# A nanobody against a DUF1801 domain-containing protein

The nanobody covered a largely helical face, edged by loops, of a DUF1801 domain-containing protein from Alphaproteobacteria. All structures and binding outcomes here came from computational prediction, and none was measured in an experiment.

Target sequence: MSAPPVPEPVARTIARYPAPVATRLMEIRALIFAVAARTEGVGPLTEALKWGEPAYLTEASRSGTTIRLGATRSSPDAAAVLLNCRTSLVESFRAGFADVFAFEGNRAVIMPIAGPLPQAPLILCLRAALTYRRR

Starting nanobody: QVQLQESGGGLVQAGGSLRLSCAASGISLSQSLVAWYRQTPGKQRERIAIILSEDGSLYVDSVKGRFTISRDDAKNTMYLQMNSLIPEDTAVYYCNLLSVVDHRLRQFWGRGTQVTVSS

Residues are numbered sequentially along each chain, without an antibody numbering scheme, and all mutations are in the binder.

The target presented a hydrophobic patch that included F93, F97, A120, P121 and L124, with charged D99, R127 and R134 around it. Binder L33 (CDR1), I50 and L52 (CDR2), and L98 and L105 (CDR3) covered the patch, while framework R47 formed a salt bridge with target D99. Each variant was built on, and compared with, the best design so far, called the working design.

## CDR3 and CDR2 along the helical face

The first variant combined V100->E and L105->H in CDR3, and it scored far below the starting design. Binder V100 had rested against target R127 and A128, and L105 against target F93, L124 and A128. The variant could not be placed reliably on the target. Polar groups at two nonpolar contacts were a plausible cause, even with an arginine near the glutamate.

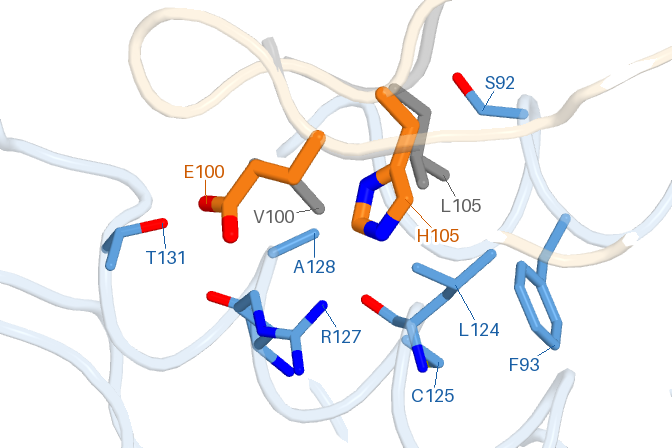
V100->E and L105->H laid onto the earlier pose near target F93, L124, R127 and A128, with old side chains gray, new ones orange and target residues blue. The close-ups each come from a single predicted structure, whose polar contacts are dashed; the text follows the consensus of the predictions, so the two can differ.

D55->T in CDR2 together with H103->G in CDR3 greatly improved predicted binding, and this became the working design. Position 55 had no steady contact before or after. Binder H103 had leaned on target R134, whereas glycine only grazed target A128, T131 and Y132, and binder V100 newly reached target L124. CDR3 may have settled differently, but the gain could not be assigned to either mutation.

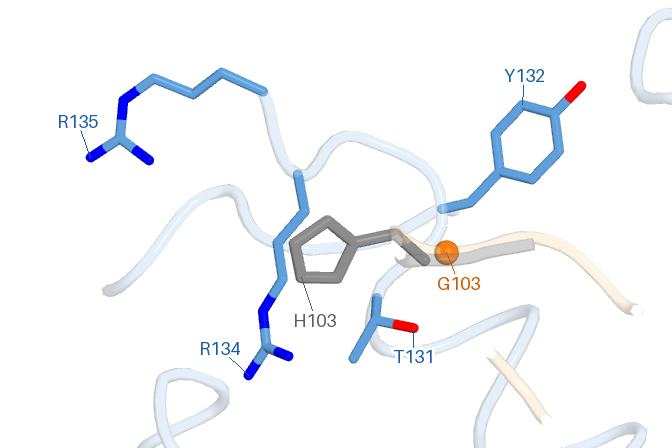
H103->G beside target T131, Y132, R134 and R135.

Pairing L52->H with L105->R was expected to reduce affinity sharply. Binder L52 had touched target P121 and made backbone-to-backbone hydrogen bonds with target Q119 and A120, while L105 lay in the hydrophobic patch. No dependable pose emerged. Burying arginine's charge would probably be costly, though the histidine may also have contributed.

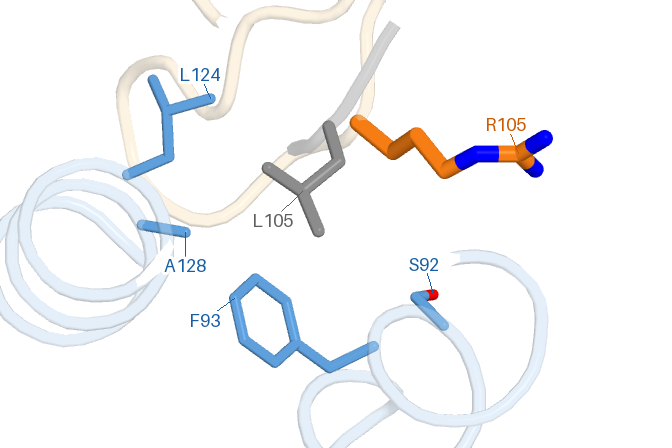
L105->R laid onto the earlier pose among target S92, F93, L124 and A128.

With L52->Y and L105->W, the variant scored far below the working design. Its placement was again uncertain, so no new contacts could be read. Both aromatic side chains could offer nonpolar surface, which suggested that size or shape also mattered at one or both leucine sites.

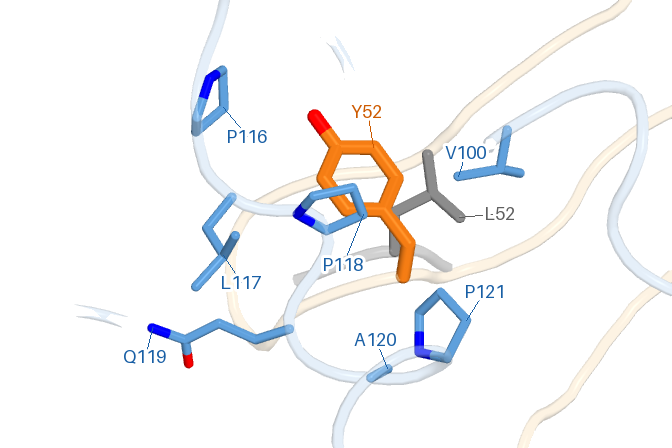
L52->Y beside target V100, P118, Q119, A120 and P121.

## The D99 edge and the hydrophobic center

L58->K, a single CDR2 mutation, was expected to enhance affinity and was carried forward. The leucine had only brushed target D99 and V100. Lysine formed a salt bridge with D99 and a hydrogen bond to its backbone, so a long, positively charged side chain appeared to suit this acidic edge better.

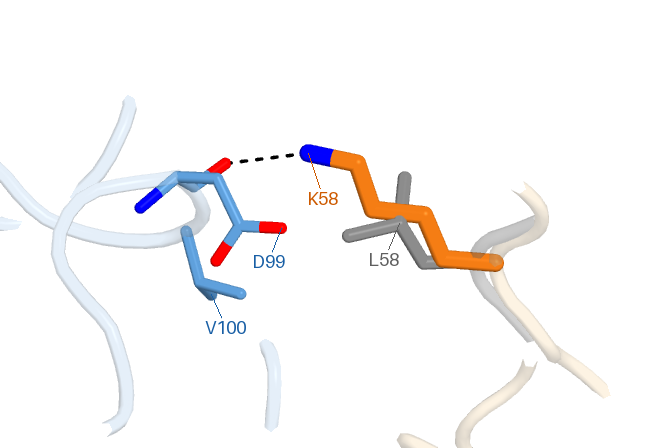
L58->K next to target D99 and V100.

Predicted binding was greatly reduced by L33->F in CDR1 combined with G103->F. Binder L33 had nestled among target F97, A120, P121 and L124, while G103 made little contact. The variant had no trustworthy pose. A ring may have crowded the central site at 33, but this pair could not separate the two mutations.

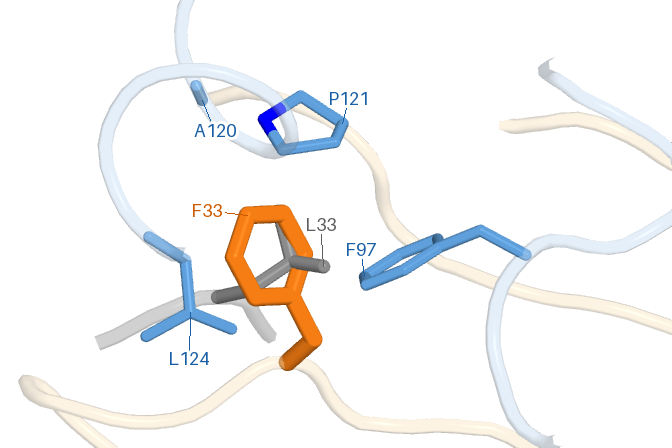
L33->F among target F97, A120, P121 and L124.

A variant carrying L33->I and, in CDR2, S53->L scored below the working design. Isoleucine kept the partners of L33, and L53 reached target A120, I123 and L124, where serine had only skimmed A120. However, binder L52 lost its backbone bond to target A120 and its contact with P121, and binder R47 lost its bond to the target G96 backbone. The added packing seemed to come at the price of shifting the binder.

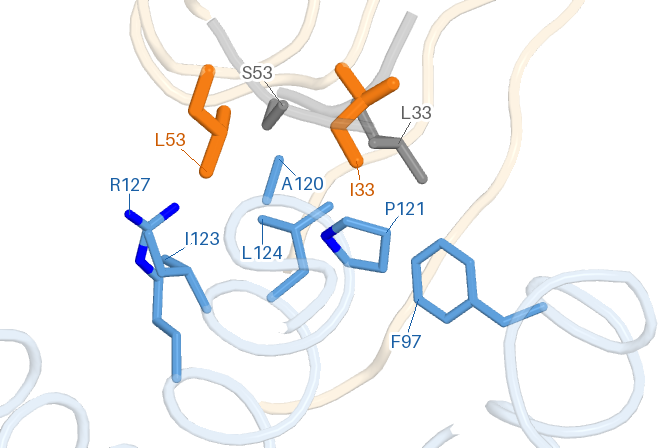
L33->I and S53->L near target F97, A120, P121, I123 and L124.

## The rim and the surface around F97

G56->D in CDR2 left predicted binding essentially unchanged and was not kept. Glycine had no steady partner, and aspartate touched target P116. A proline ring offers a carboxylate no charge to pair with, which may explain why the contact added little.

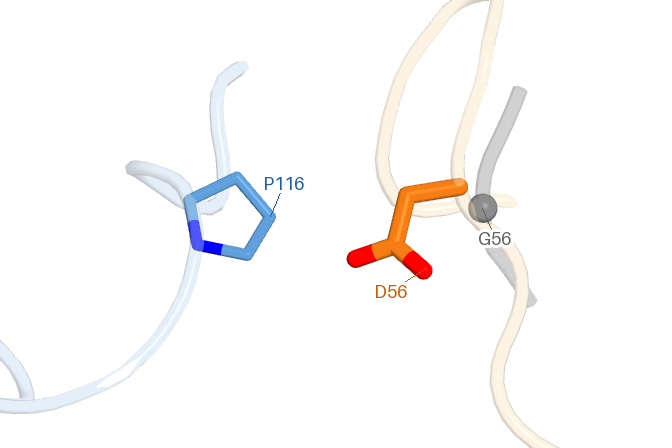
G56->D beside target P116.

The CDR3 mutation R104->F scored about level with the working design, which stayed in place. Arginine had lain against target Y132 and hydrogen-bonded to its backbone. Phenylalanine instead met target R135, as did the backbone of binder G103 through a new hydrogen bond. Bonds from binder Q31 to target R127 and from binder R47 to target G96 disappeared, so gains and losses may have offset each other.

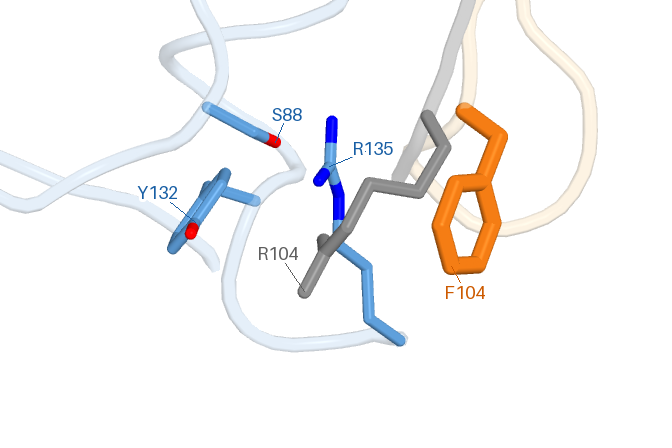
R104->F near target S88, Y132 and R135.

Predicted binding was also about the same after L98->F in CDR3, and leucine was retained. The ring preserved contacts with target F97 and L124 and added target F93 and G96. There was apparently room for it, but covering more surface brought no clear benefit.

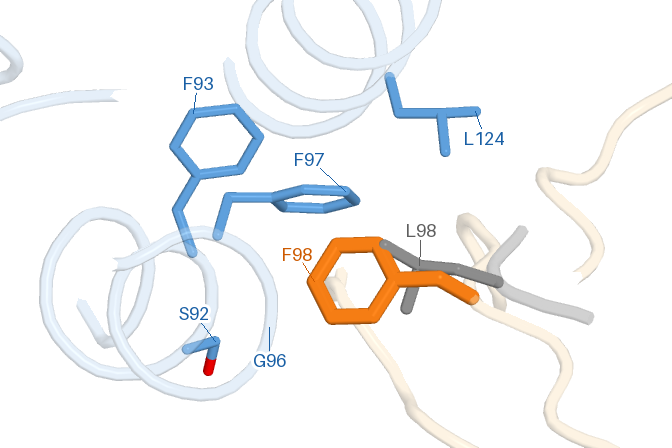
L98->F against target F93, G96, F97 and L124.

L33->F, this time with G103->A, was expected to reduce affinity greatly. Binder F33 touched the same target residues as leucine, and A103 met target T131. Binder L52 gained target V100 but lost P121 and its backbone bond to A120, while binder K58 lost its salt bridge. As the mutation shared by two heavy losses, L33->F was the likelier cause, perhaps by wedging CDR2 out of position, though it was never tried alone.

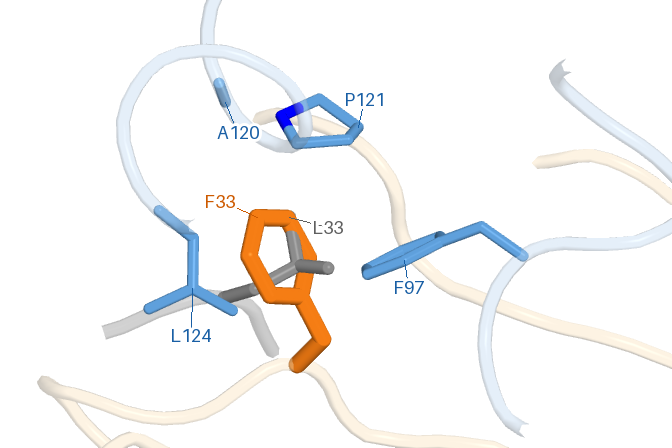
L33->F with target F97, A120, P121 and L124 around it.

The combination of L33->V and L98->A improved predicted binding and became the working design. Valine kept the partners of L33, while alanine only lightly met target F97 and L124. Binder L52 gained target V100 and P118, and binder L105 gained target F97 while leaving L124. The K58 salt bridge was lost, but its hydrogen bond to the target D99 backbone remained. The smaller side chains may together have let the surrounding loops seat better.

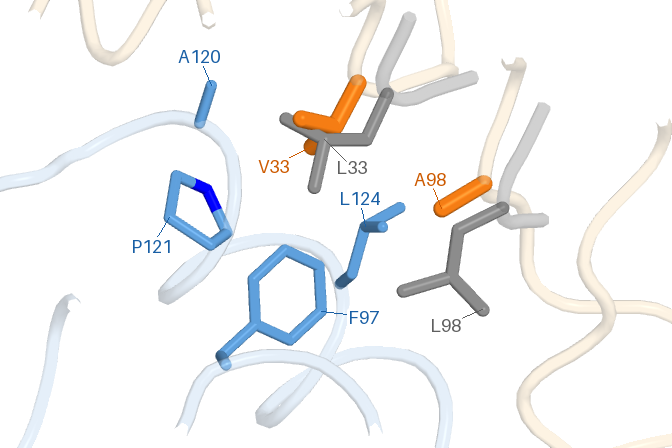
L33->V and L98->A facing target F97, A120, P121 and L124.

## The P118 to P121 segment and the CDR3 flank

On its own, L52->W scored below the working design. Tryptophan still touched target V100, P118 and P121 and also lay against A120, but the backbone hydrogen bonds to target Q119 and A120 were gone. Binder I50 also lost target F97. The bulky ring probably held the two backbones apart.

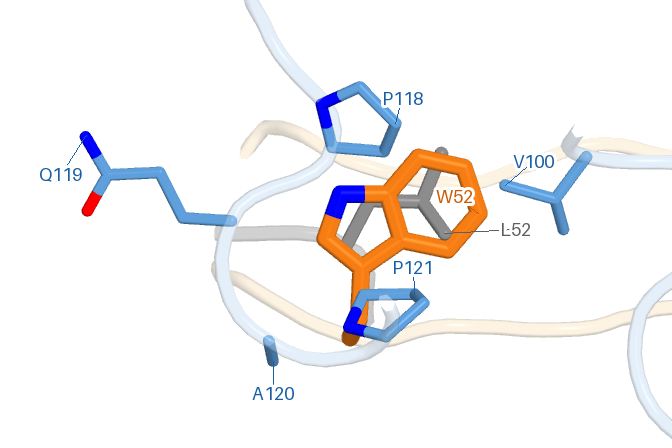
L52->W beside target V100, P118, Q119, A120 and P121.

Introducing G103->P and L105->P greatly reduced predicted binding. Binder L105 had covered target S92, F93 and F97, whereas proline reached only S92. The backbone of P103 bonded to target S88, but binder V100 lost target R127 and binder R104 lost Y132. Two prolines, with their restricted backbone angles, probably reshaped CDR3 as well as removing the leucine's nonpolar contacts.

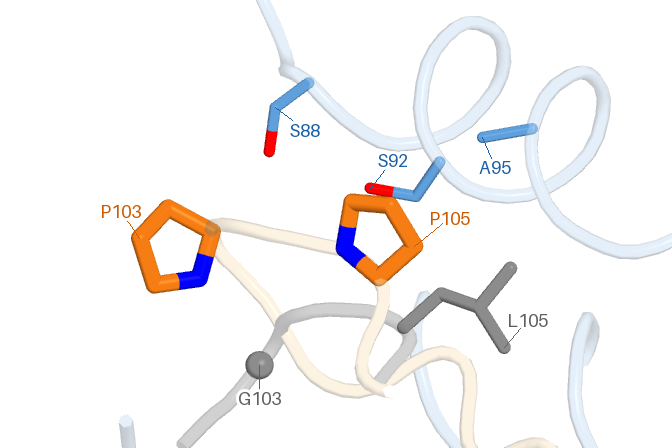
G103->P and L105->P near target S88, S92 and A95, with the old binder laid onto the new pose.

L52->V made no clear difference to predicted binding and was not adopted. Valine gave up target V100 but kept P118, P121 and the backbone bonds to Q119 and A120. Set beside the tryptophan result, this suggested that backbone pairing mattered more here than side-chain reach.

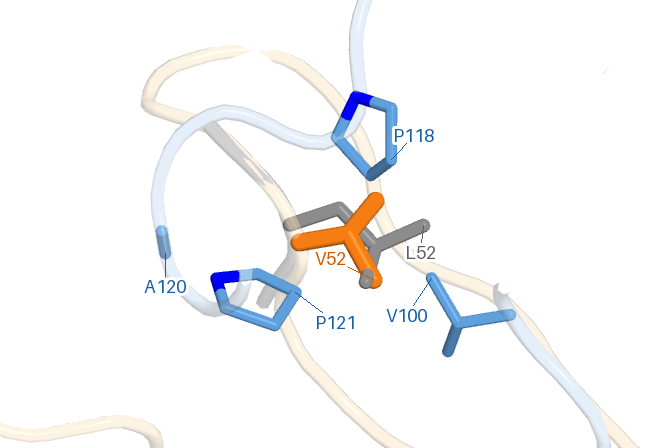
L52->V near target V100, P118, A120 and P121.

I51->S in CDR2 with G103->N scored much like the working design, which was retained. Either residue at 51 made only glancing contact with target A120. Asparagine at 103 touched target T131 and R134 and hydrogen-bonded to the side chain and backbone of R134. Such bonds at the rim may do little more than replace bonds to water.

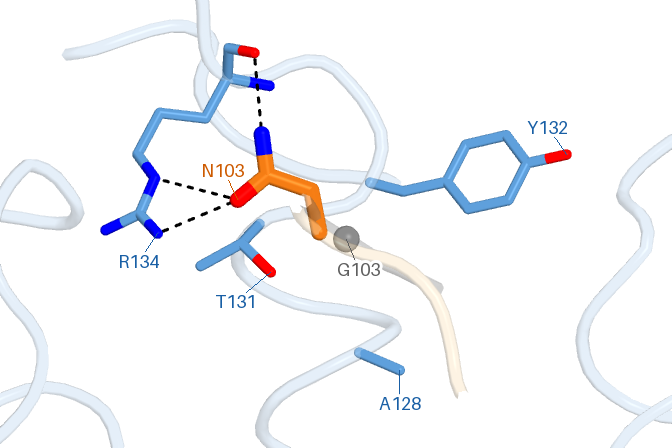
G103->N beside target A128, T131, Y132 and R134.

With Q31->D in CDR1 and G103->H, predicted binding was about unchanged, and neither mutation was kept. Like glutamine, aspartate only brushed target L124 and R127, forming no salt bridge. Histidine lay against target T131 and R134, and binder L105 lost target F97. The starting histidine returned without an evident penalty in this setting, so its removal alone was a doubtful explanation for the earlier large gain.

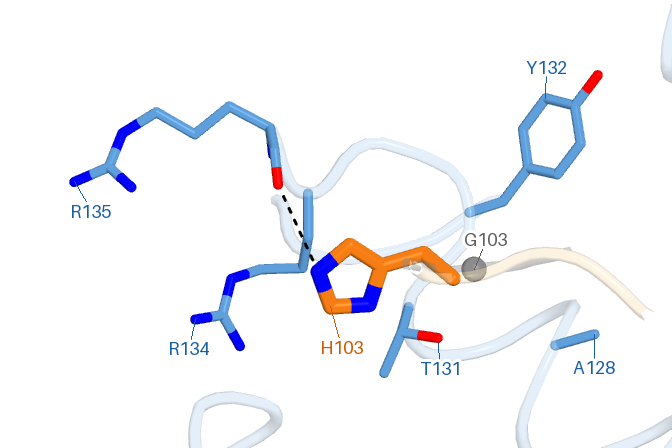
G103->H beside target T131, Y132, R134 and R135.

## The whole interface

The best design overall carried L33->V, D55->T, L58->K, L98->A and H103->G. It scored far above the start, and its interface was predicted with confidence.

Final nanobody: QVQLQESGGGLVQAGGSLRLSCAASGISLSQSVVAWYRQTPGKQRERIAIILSETGSKYVDSVKGRFTISRDDAKNTMYLQMNSLIPEDTAVYYCNLASVVDGRLRQFWGRGTQVTVSS

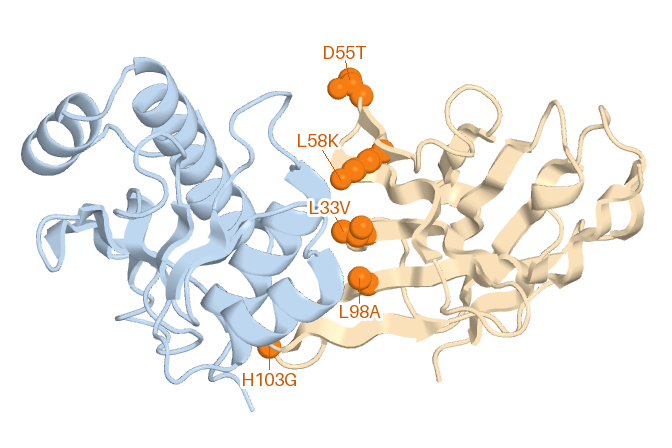
The final complex, with the target pale blue, the binder pale orange and side chains that differ from the start as orange spheres.

The predictions favored modestly sized aliphatic side chains over the target's hydrophobic patch. Binder V33 sat among target F97, A120, P121 and L124, with I50 against F97 and a small alanine nearby at 98. Binder L105 covered target S92, F93 and F97, and binder V100 met target L124, R127 and A128. Position 52 needed a residue such as leucine or valine that preserved backbone pairing with target Q119 and A120.

At the polar edges, the predictions favored lysine at binder 58, which joined R47 in engaging target D99. Binder R104 bonded to the target Y132 backbone but lay near the like charge of target R135, and phenylalanine served about as well. Added rim contacts from positions 56 and 103 brought no clear gain.

The predictions argued against tryptophan at 52 and, from paired mutations only, against phenylalanine at 33, leucine at 53, glutamate at 100 and prolines in CDR3. Every variant that replaced L105 scored far lower, although each carried a second mutation. Overall, they favored a close nonpolar fit that left the CDR2 backbone bonds intact over added bulk or extra contacts.